Side-chain preferences of a nanobody against a TNase-like protein

A loop tyrosine, set beside an alanine-rich helix, marked the site studied on the target, a TNase-like domain-containing protein from Alphaproteobacteria. All complexes were modelled, and all binding outcomes were predicted from them rather than measured. Numbering was sequential along each chain.

Target sequence: MEGDVLTLVKRSSYFRLILRATPAVGAIALTAALHTPPARGADYSWPVTRVIDGDTVAVDASADFPLELSRLRVRLRGVDTPEKSRRALCAAERAASRAATAFTKQQIDNARQIVVRDPKWGAYGGRVIADLVLDGRSLSDALIEGGYGVRDRGRQTKKERTENRWKKWCSAAAK

Starting nanobody: QVQLQESGGGLVQPGGSLRLSCAASGTIFSFSFMGWYRQAPGKERELVASIFGGGGTYYAESVEGRFTISRDNVKNTLYLQMNSLKPEDTAMYYCRDFGDDSWGQGTQVTVSS

In silico complex, binder last:
């Protein structure tokens, strides 16, 4: 670590240059990486703070990450739930999206133990892809079994996913 | 594999009521997302109402306030109570289980003066 700090790292003059015009004393925040990045296969007990939609929740990861990285979105691995609002392809998909969101919220509210398993960073922006295990059961599997989502193994193009959503939620062809 | 059998359709006068039933087998009914669809002659099949396992519901605008979807988890049966029926409600009504993408064969509802 550079210097005793100053703050330990780099610190350095870069921030000082940016802040030189302020009349306040330049307080340099010490930033230390006290946490290991999520490891493959690791389990975390991040509390769910909000259900965003059927396959996405917000969590508080502050036990393992600095504040700037502690508010994460968890995208459920292996499932694709209906799109909401203007992204939905039809009214039936919007209705299914509300149902999937309500189902996910109910499952989380009823769970005694929630585990975020094997998180992997997604696109930059505070999002991880992970399994959400509720009392030992995969939420993705529960969504699929209940009819609130379709299995997504990650090998489909955007066009194929859109076609599959239309087929599941908007096409009413009887078999 | 889920099997669905609708019943309860029939001929009624405008303003009348019917209760449709959908007996389901082969599913874990208590948390399944299910719905009622209808198809009028010359029209596409449309979602009328749906219900998720926790009891939350959705209704198409054309039936809200007149139709009520419900489920009986002991009997594994989905219901659609239809009140204040109008000629525009005339259609073949289908039950659907979204988990298995199963459909019933339908039950005819005819509303005529």
């Amino acid at each position: 670590m550079e210097g005793d700090v100053l703050t330990l790292v780099k610190r350095s003059s870069y921030f000082r240059l940016i802040l030189r015009a302020t009349p306040a004393v330049g307080a340099i925040a010490l930033t230390a990486a006290l946490h290991t990045p999520p490891a493959r296969g690791a389990d975390y007990s991040w509390p769910v703070t909000r259900v965003i939609d059927g396959d996405t929740v917000a969590v508080d990861a502050s036990a393992d990450f600095p504040l700037e990285l502690s508010r994460l979105r968890v995208r459920l691995r292996g499932v694709d739930t209906p799109e909401k609002s203007r992204r939905a392809l039809c009214a039936a998909e919007r209705a299914a999206s509300r149902a999937a969101t309500a189902f996910t919220k109910q499952q989380i509210d009823n769970a005694r133990q929630i585990v975020v398993r094997d998180p992997k960073w997604g696109a930059y922006g505070g999002r991880v892809i992970a399994d959400l295990v509720l009392d030992g059961r995969s939420l993705s599997d529960a969504l699929i079994e209940g009819g609130y989502g379709v299995r997504d193994r990650g090998r489909q193009t955007k066009k194929e996913r859109t076609e599959n959503r239309w087929k599941k939620w908007c096409s009413a062809a009887a078999k | 594999q889920v099997q669905l059998q609708e019943s309860g359709g029939g001929l009624v006068q405008p303003g009348g009521s019917l209760r449709l039933s959908c007996a389901a087998s082969g599913t874990i009914f208590s948390f399944s997302f299910m719905g009622w669809y209808r198809q009028a002659p010359g029209k596409e099949r449309e979602l009328v109402a749906s219900i998720f396992g926790g009891g939350g519901t959705y209704y198409a605008e054309s039936v809200e306030g007149r139709f009520t979807i419900s489920r009986d988890n002991v009997k594994n049966t989905l219901y659609l109570q239809m009140n204040s029926l109008k000629p525009e409600d005339t259609a073949m009504y289908y039950c659907r289980d979204f988990g298995d993408d199963s459909w019933g064969q339908g039950t005819q509802v005819t509303v005529s003066s």

Initially, the binder's CDR1 and CDR2 lay against the target's Gly146–Tyr148 loop and the helix around Ala99, while CDR3 met the target's Lys168 and Trp169. Each candidate was compared with its parent, the best design up to that point.

Bearing Gly99→Arg in CDR3, the first candidate was predicted to bind less strongly. The glycine had grazed the target's Ile144 through Gly147, and arginine gave no reliable pose, perhaps for lack of room.

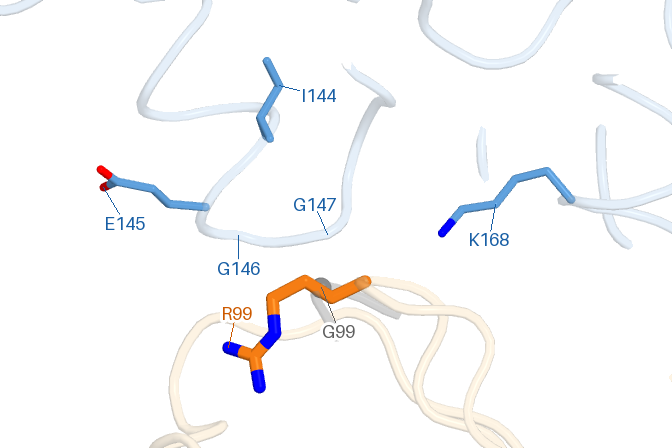
Gly99→Arg near target Ile144–Gly147 and Lys168, with the old side chain gray, the new one orange and target residues blue. Dashes in these pictures mark polar contacts in a single prediction; the description keeps to bonds found in a majority of the models.

Put simply, Gly53→Asp with Tyr58→Trp made the modelled binder stick less tightly. In CDR2, the backbone of Gly53 had hydrogen-bonded to the target's Tyr148, and Tyr58 had rested on its Ala95 and Arg98. No dependable complex emerged, and the two effects could not be separated.

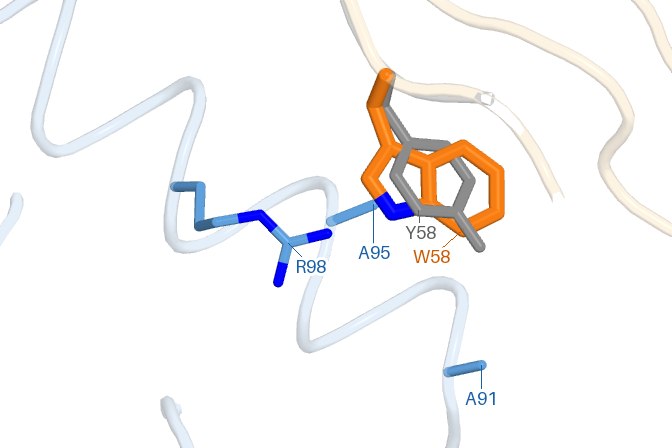
Tyr58→Trp overlaid on the parent's pose, near target Ala91, Ala95 and Arg98.

The binder was next altered by Asp101→Val in CDR3, and its predicted grip loosened. Aspartate had packed against the target's Lys168 and formed a salt bridge with it. Valine cannot pair with that charge, which may explain why the pose became uncertain.

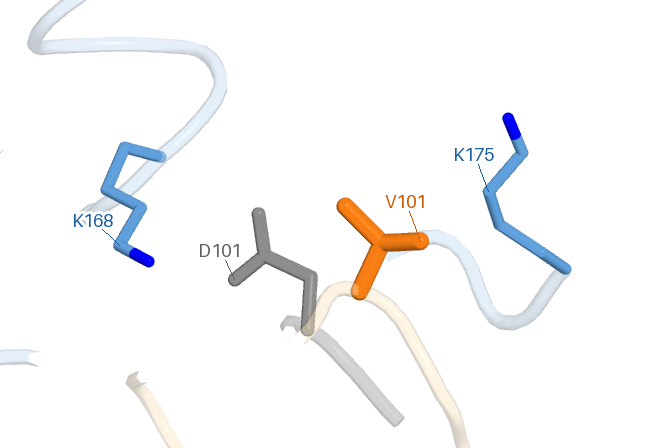
Asp101→Val overlaid on the parent's pose, near target Lys168 and Lys175.

With Phe33→Tyr in CDR1, the binder was predicted to bind far more strongly, and this candidate became the parent. Tyrosine kept the packing on the target's Ala96, Ala99, Tyr148 and Trp169 and the backbone hydrogen bond to Gly146, losing only the packing on Gly147. Its hydroxyl had no evident partner, so the contacts left the gain unexplained.

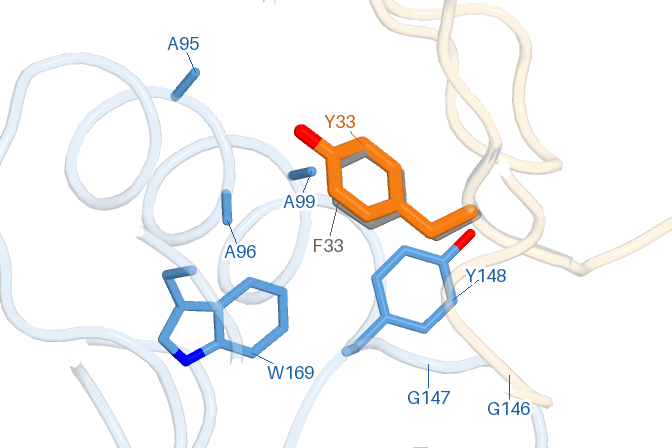
Phe33→Tyr among target Ala96, Ala99, Tyr148 and Trp169.

Together, Ser32→Phe in CDR1 and Gly53→Val in CDR2 made the modelled binder stick far less tightly. Ser32 had brushed the target's Gly146 and Tyr148, beside the backbone bond from Gly53. The added bulk may have crowded this loop, but no trustworthy pose showed whether either residue did so.

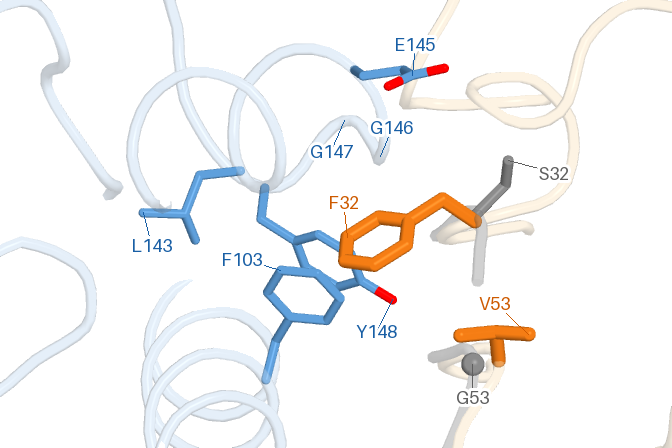
Ser32→Phe and Gly53→Val overlaid on the parent's pose, near target Phe103, Gly146 and Tyr148.

The parent was then altered by Tyr58→Ile and Asp101→Glu, and its computed grip loosened sharply. One mutation removed the ring lying on the target's Ala95, and the other lengthened the acid paired with its Lys168. The placement became unreliable, leaving each mutation's share unknown.

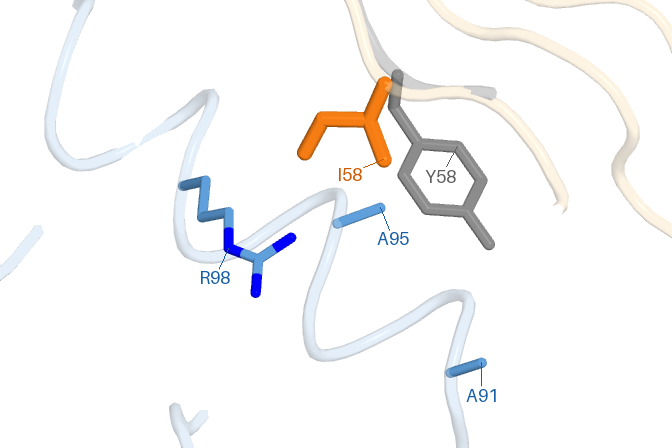
Tyr58→Ile overlaid on the parent's pose, near target Ala91, Ala95 and Arg98.

Bearing Phe98→Leu and Asp101→Glu in CDR3, the binder was expected to bind much less strongly. Leucine retained the contacts with the target's Gly147 and Trp169 and the backbone bond to Lys168, and also packed on that lysine. Glutamate kept the salt bridge but lost aspartate's packing. Ring shape or acid length may therefore have mattered, although neither was isolated.

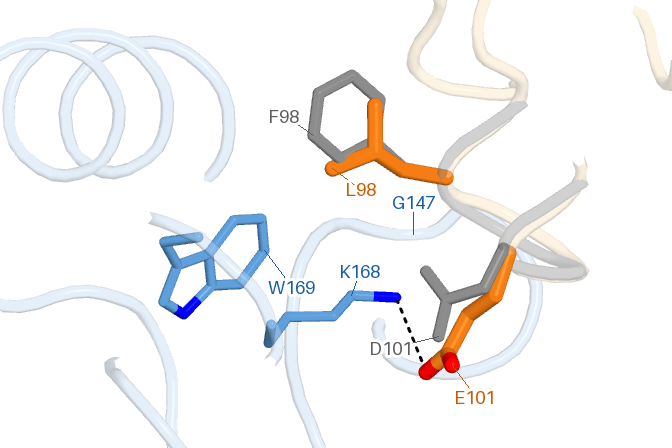
Phe98→Leu and Asp101→Glu beside target Gly147, Lys168 and Trp169.

In short, Phe52→Arg with Gly99→Thr made the binder stick far less tightly in the model. Phe52, in CDR2, had covered the target's Ala99, Ala102 and Tyr148. No credible pose remained, possibly because a charge suited that largely nonpolar patch poorly, or because threonine crowded the glycine's place.

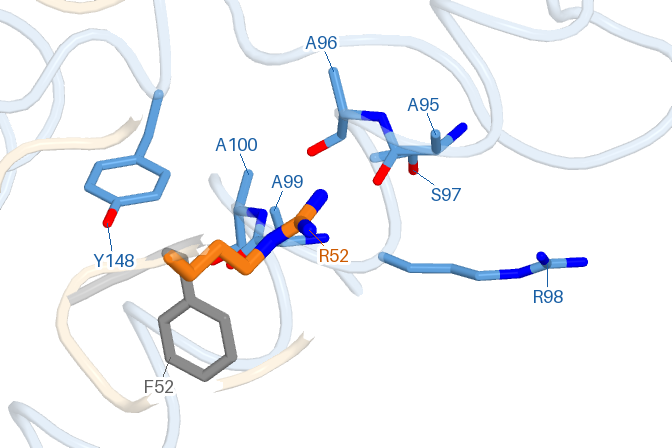
Phe52→Arg overlaid on the parent's pose, near target Ala95–Ala100 and Tyr148.

Phe52→Tyr and Asp101→Tyr were introduced next, and the predicted grip was greatly loosened. The first brought a hydroxyl to the same patch, while the second removed the charge partner of the target's Lys168. Either could have contributed, as the complex could not be modelled with confidence.

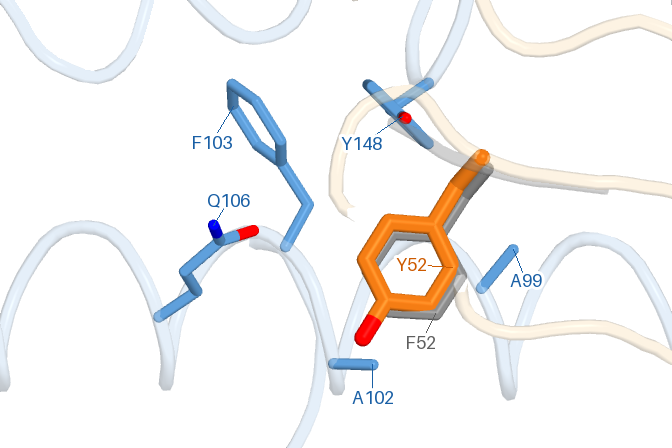
Phe52→Tyr near target Ala99, Ala102, Phe103, Gln106 and Tyr148.

Carrying Arg96→Tyr in CDR3, the binder was predicted to bind far less strongly. Arginine had hydrogen-bonded to the backbone of the target's Lys168, despite their like charges. Tyrosine only skimmed that lysine, and the binder's Asp101 stopped packing on it. The arginine's bond and apparent support of Asp101 thus seemed to outweigh any repulsion.

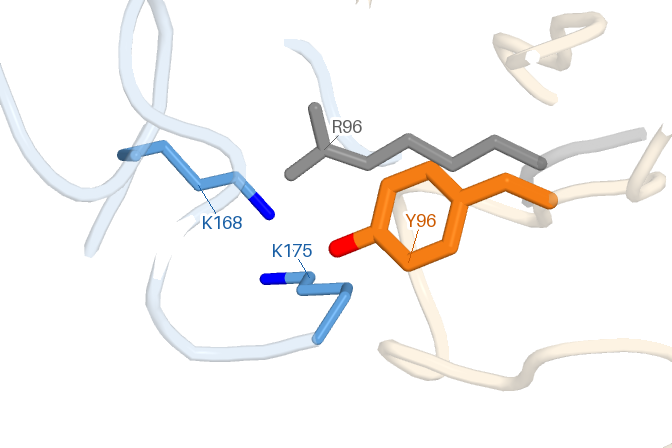
Arg96→Tyr near target Lys168 and Lys175.

Put simply, Gly99→Phe made the modelled binder stick much less tightly. As with arginine and threonine here, no convincing pose was found. The approach to the target's Ile144–Gly147 probably left little space, or CDR3 needed the backbone freedom of glycine.

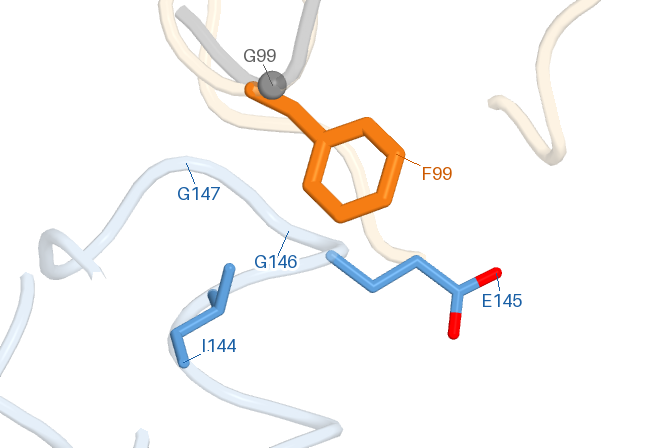
Gly99→Phe overlaid on the parent's pose, near target Ile144–Gly147.

The binder was altered by Ser32→Asn and Asp100→Arg. Its predicted grip tightened, and both mutations were carried forward. Asn32 packed on the target's Gly146, which serine had only grazed, while the binder's Phe31 gave up its packing there. Position 100, in CDR3, made no lasting target contact before or after. Asparagine offered the more visible explanation, but the charge reversal could also have helped.

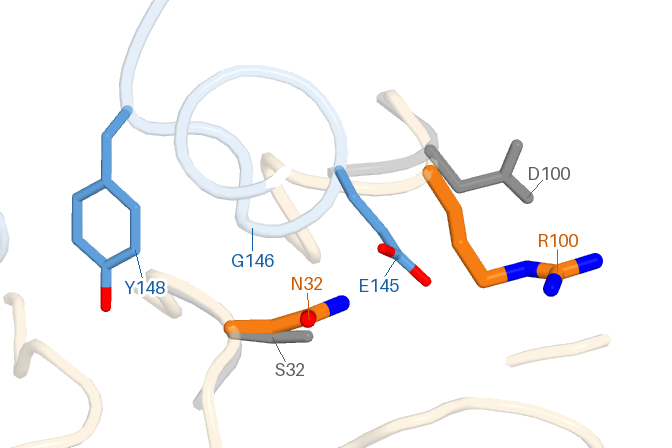
Ser32→Asn and Asp100→Arg, shown with target Glu145, Gly146 and Tyr148.

With Tyr33→Leu, the binder was expected to bind less strongly than this new parent. Leucine kept the backbone bond to the target's Gly146 and the packing on Tyr148. It lost Ala96, Ala99, Trp169 and a backbone bond that the parent made to Tyr148, suggesting that it was too short to span the site.

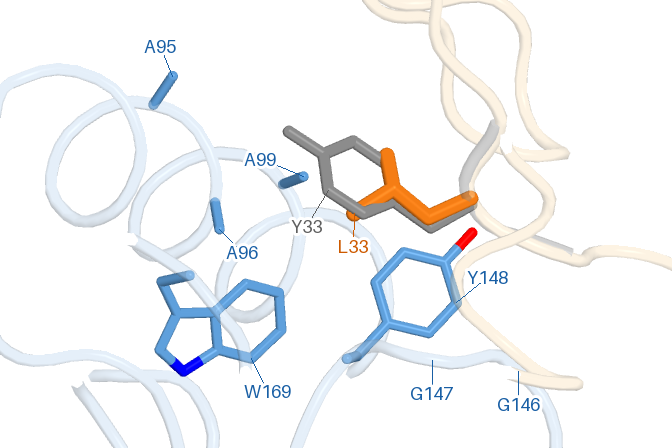
Tyr33→Leu among target Ala96, Ala99, Tyr148 and Trp169.

The reversion Tyr33→Phe made the binder stick far less tightly in the model. Phenylalanine preserved all the packing and the bond to the target's Gly146, losing only the backbone bond to Tyr148. It nevertheless suffered a larger drop than leucine, so packing alone could not explain the preference for tyrosine.

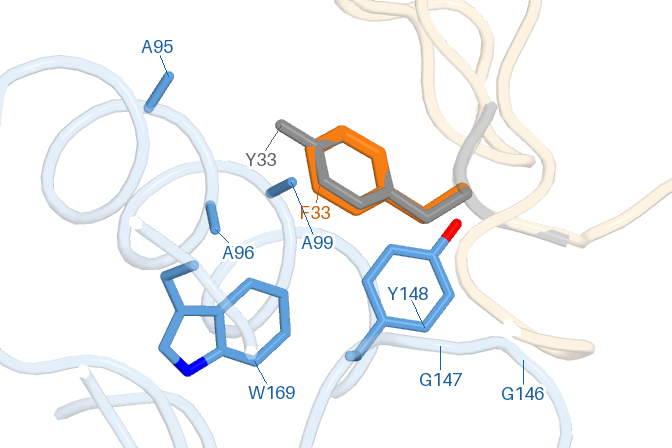
Tyr33→Phe among target Ala96, Ala99, Tyr148 and Trp169.

CDR2 was then altered by Gly53→Arg and Gly54→Ser, and the computed grip loosened greatly. Gly53 had bonded to the target's Tyr148, and Gly54 had lightly touched its Gln106. Replacing both glycines may have strained the turn, though no reliable pose was available to confirm this.

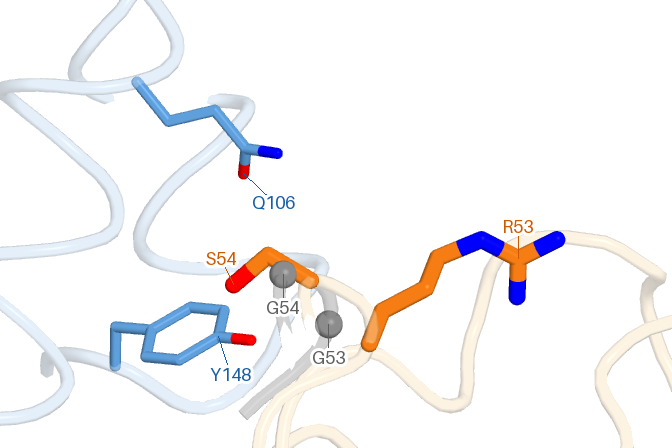
Gly53→Arg and Gly54→Ser overlaid on the parent's pose, near target Gln106 and Tyr148.

Bearing Tyr33→Met, the binder was predicted to bind much less strongly. Methionine kept the bond to the target's Gly146 and reached Tyr148 and Trp169, but lost Ala96, Ala99 and the backbone bond to Tyr148. The binder's Leu47 also left target Ala92, and its Phe52 left Ala102 and Phe103, suggesting a poorer seat along the helix.

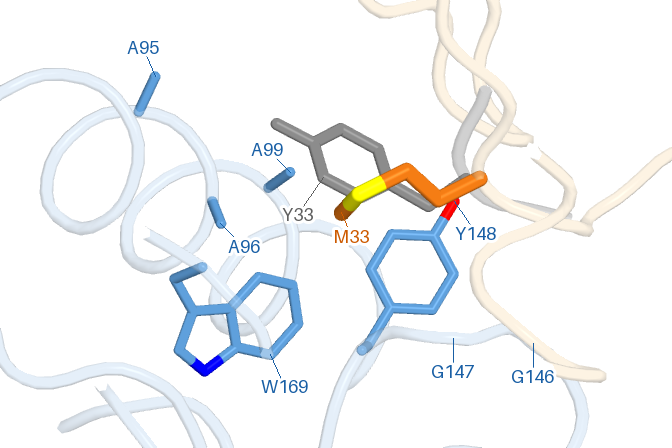
Tyr33→Met among target Ala96, Ala99, Tyr148 and Trp169.

Put simply, Phe98→Tyr left the modelled binder sticking about as before, and the parent was retained. The ring still lay on the target's Gly147 and Trp169, and the backbone bond to Lys168 survived. Packing on Lys168 lapsed, as did that of the binder's framework Trp103 on target Ala174, apparently at little cost.

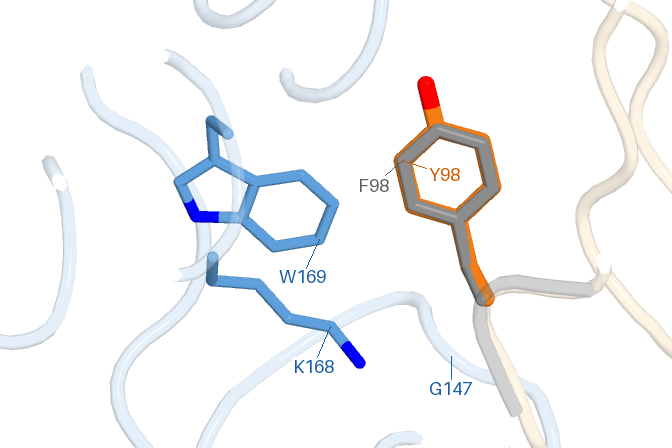
Phe98→Tyr beside target Gly147, Lys168 and Trp169.

The binder was altered by Phe52→Trp and Gly53→Val. Its predicted grip tightened, and both mutations were kept. Tryptophan held the target's Ala99, Ala102, Phe103 and Tyr148 and extended to Gln106, while valine added packing on Phe103 and preserved the backbone bond to Tyr148. Broader nonpolar coverage plausibly explained the joint gain. Valine's earlier setback alongside Phe32 thus probably reflected that partner or the different surroundings.

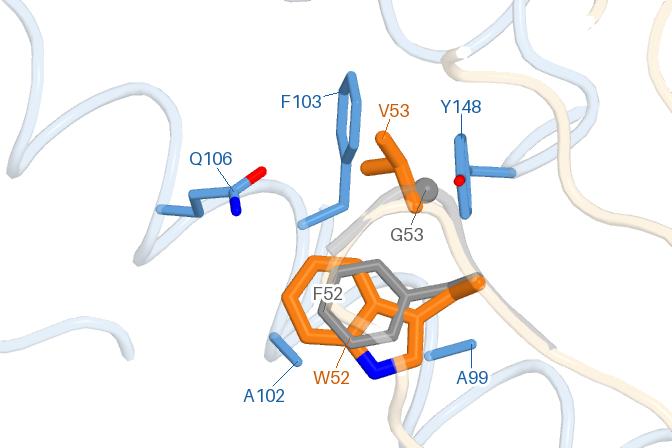
Phe52→Trp and Gly53→Val against target Ala99, Ala102, Phe103, Gln106 and Tyr148.

This candidate was the best overall, combining Ser32→Asn, Phe33→Tyr, Phe52→Trp, Gly53→Val and Asp100→Arg. Its interface was modelled confidently, and it was predicted to bind far more strongly than the starting nanobody.

Final sequence: QVQLQESGGGLVQPGGSLRLSCAASGTIFSFNYMGWYRQAPGKERELVASIWVGGGTYYAESVEGRFTISRDNVKNTLYLQMNSLKPEDTAMYYCRDFGRDSWGQGTQVTVSS

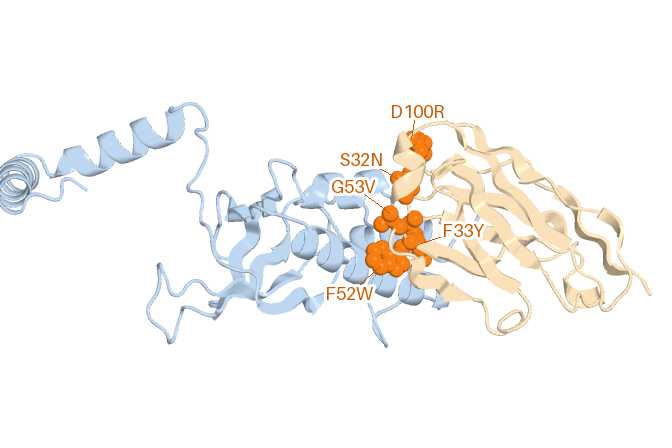
The final complex, with the target pale blue, the binder pale orange and side chains differing from the start as orange spheres.

Overall, the predictions favored tyrosine at binder position 33, spanning the target's helical alanines, Tyr148 and Trp169, with backbone bonds from positions 31, 33 and 53 anchoring the target loop. They favored Trp52 with Val53 over the patch around target Phe103, and Asn32 against target Gly146, tested only with Arg100. Around target Lys168 and Trp169, they favored the binder's Arg96, Asp101 and either phenylalanine or tyrosine at 98. They argued against replacing the binder's Tyr33, Arg96, Gly99 or Asp101 and, less certainly because the mutations came in pairs, against replacing Tyr58, adding a large ring at 32 or placing charges at 52 and 53.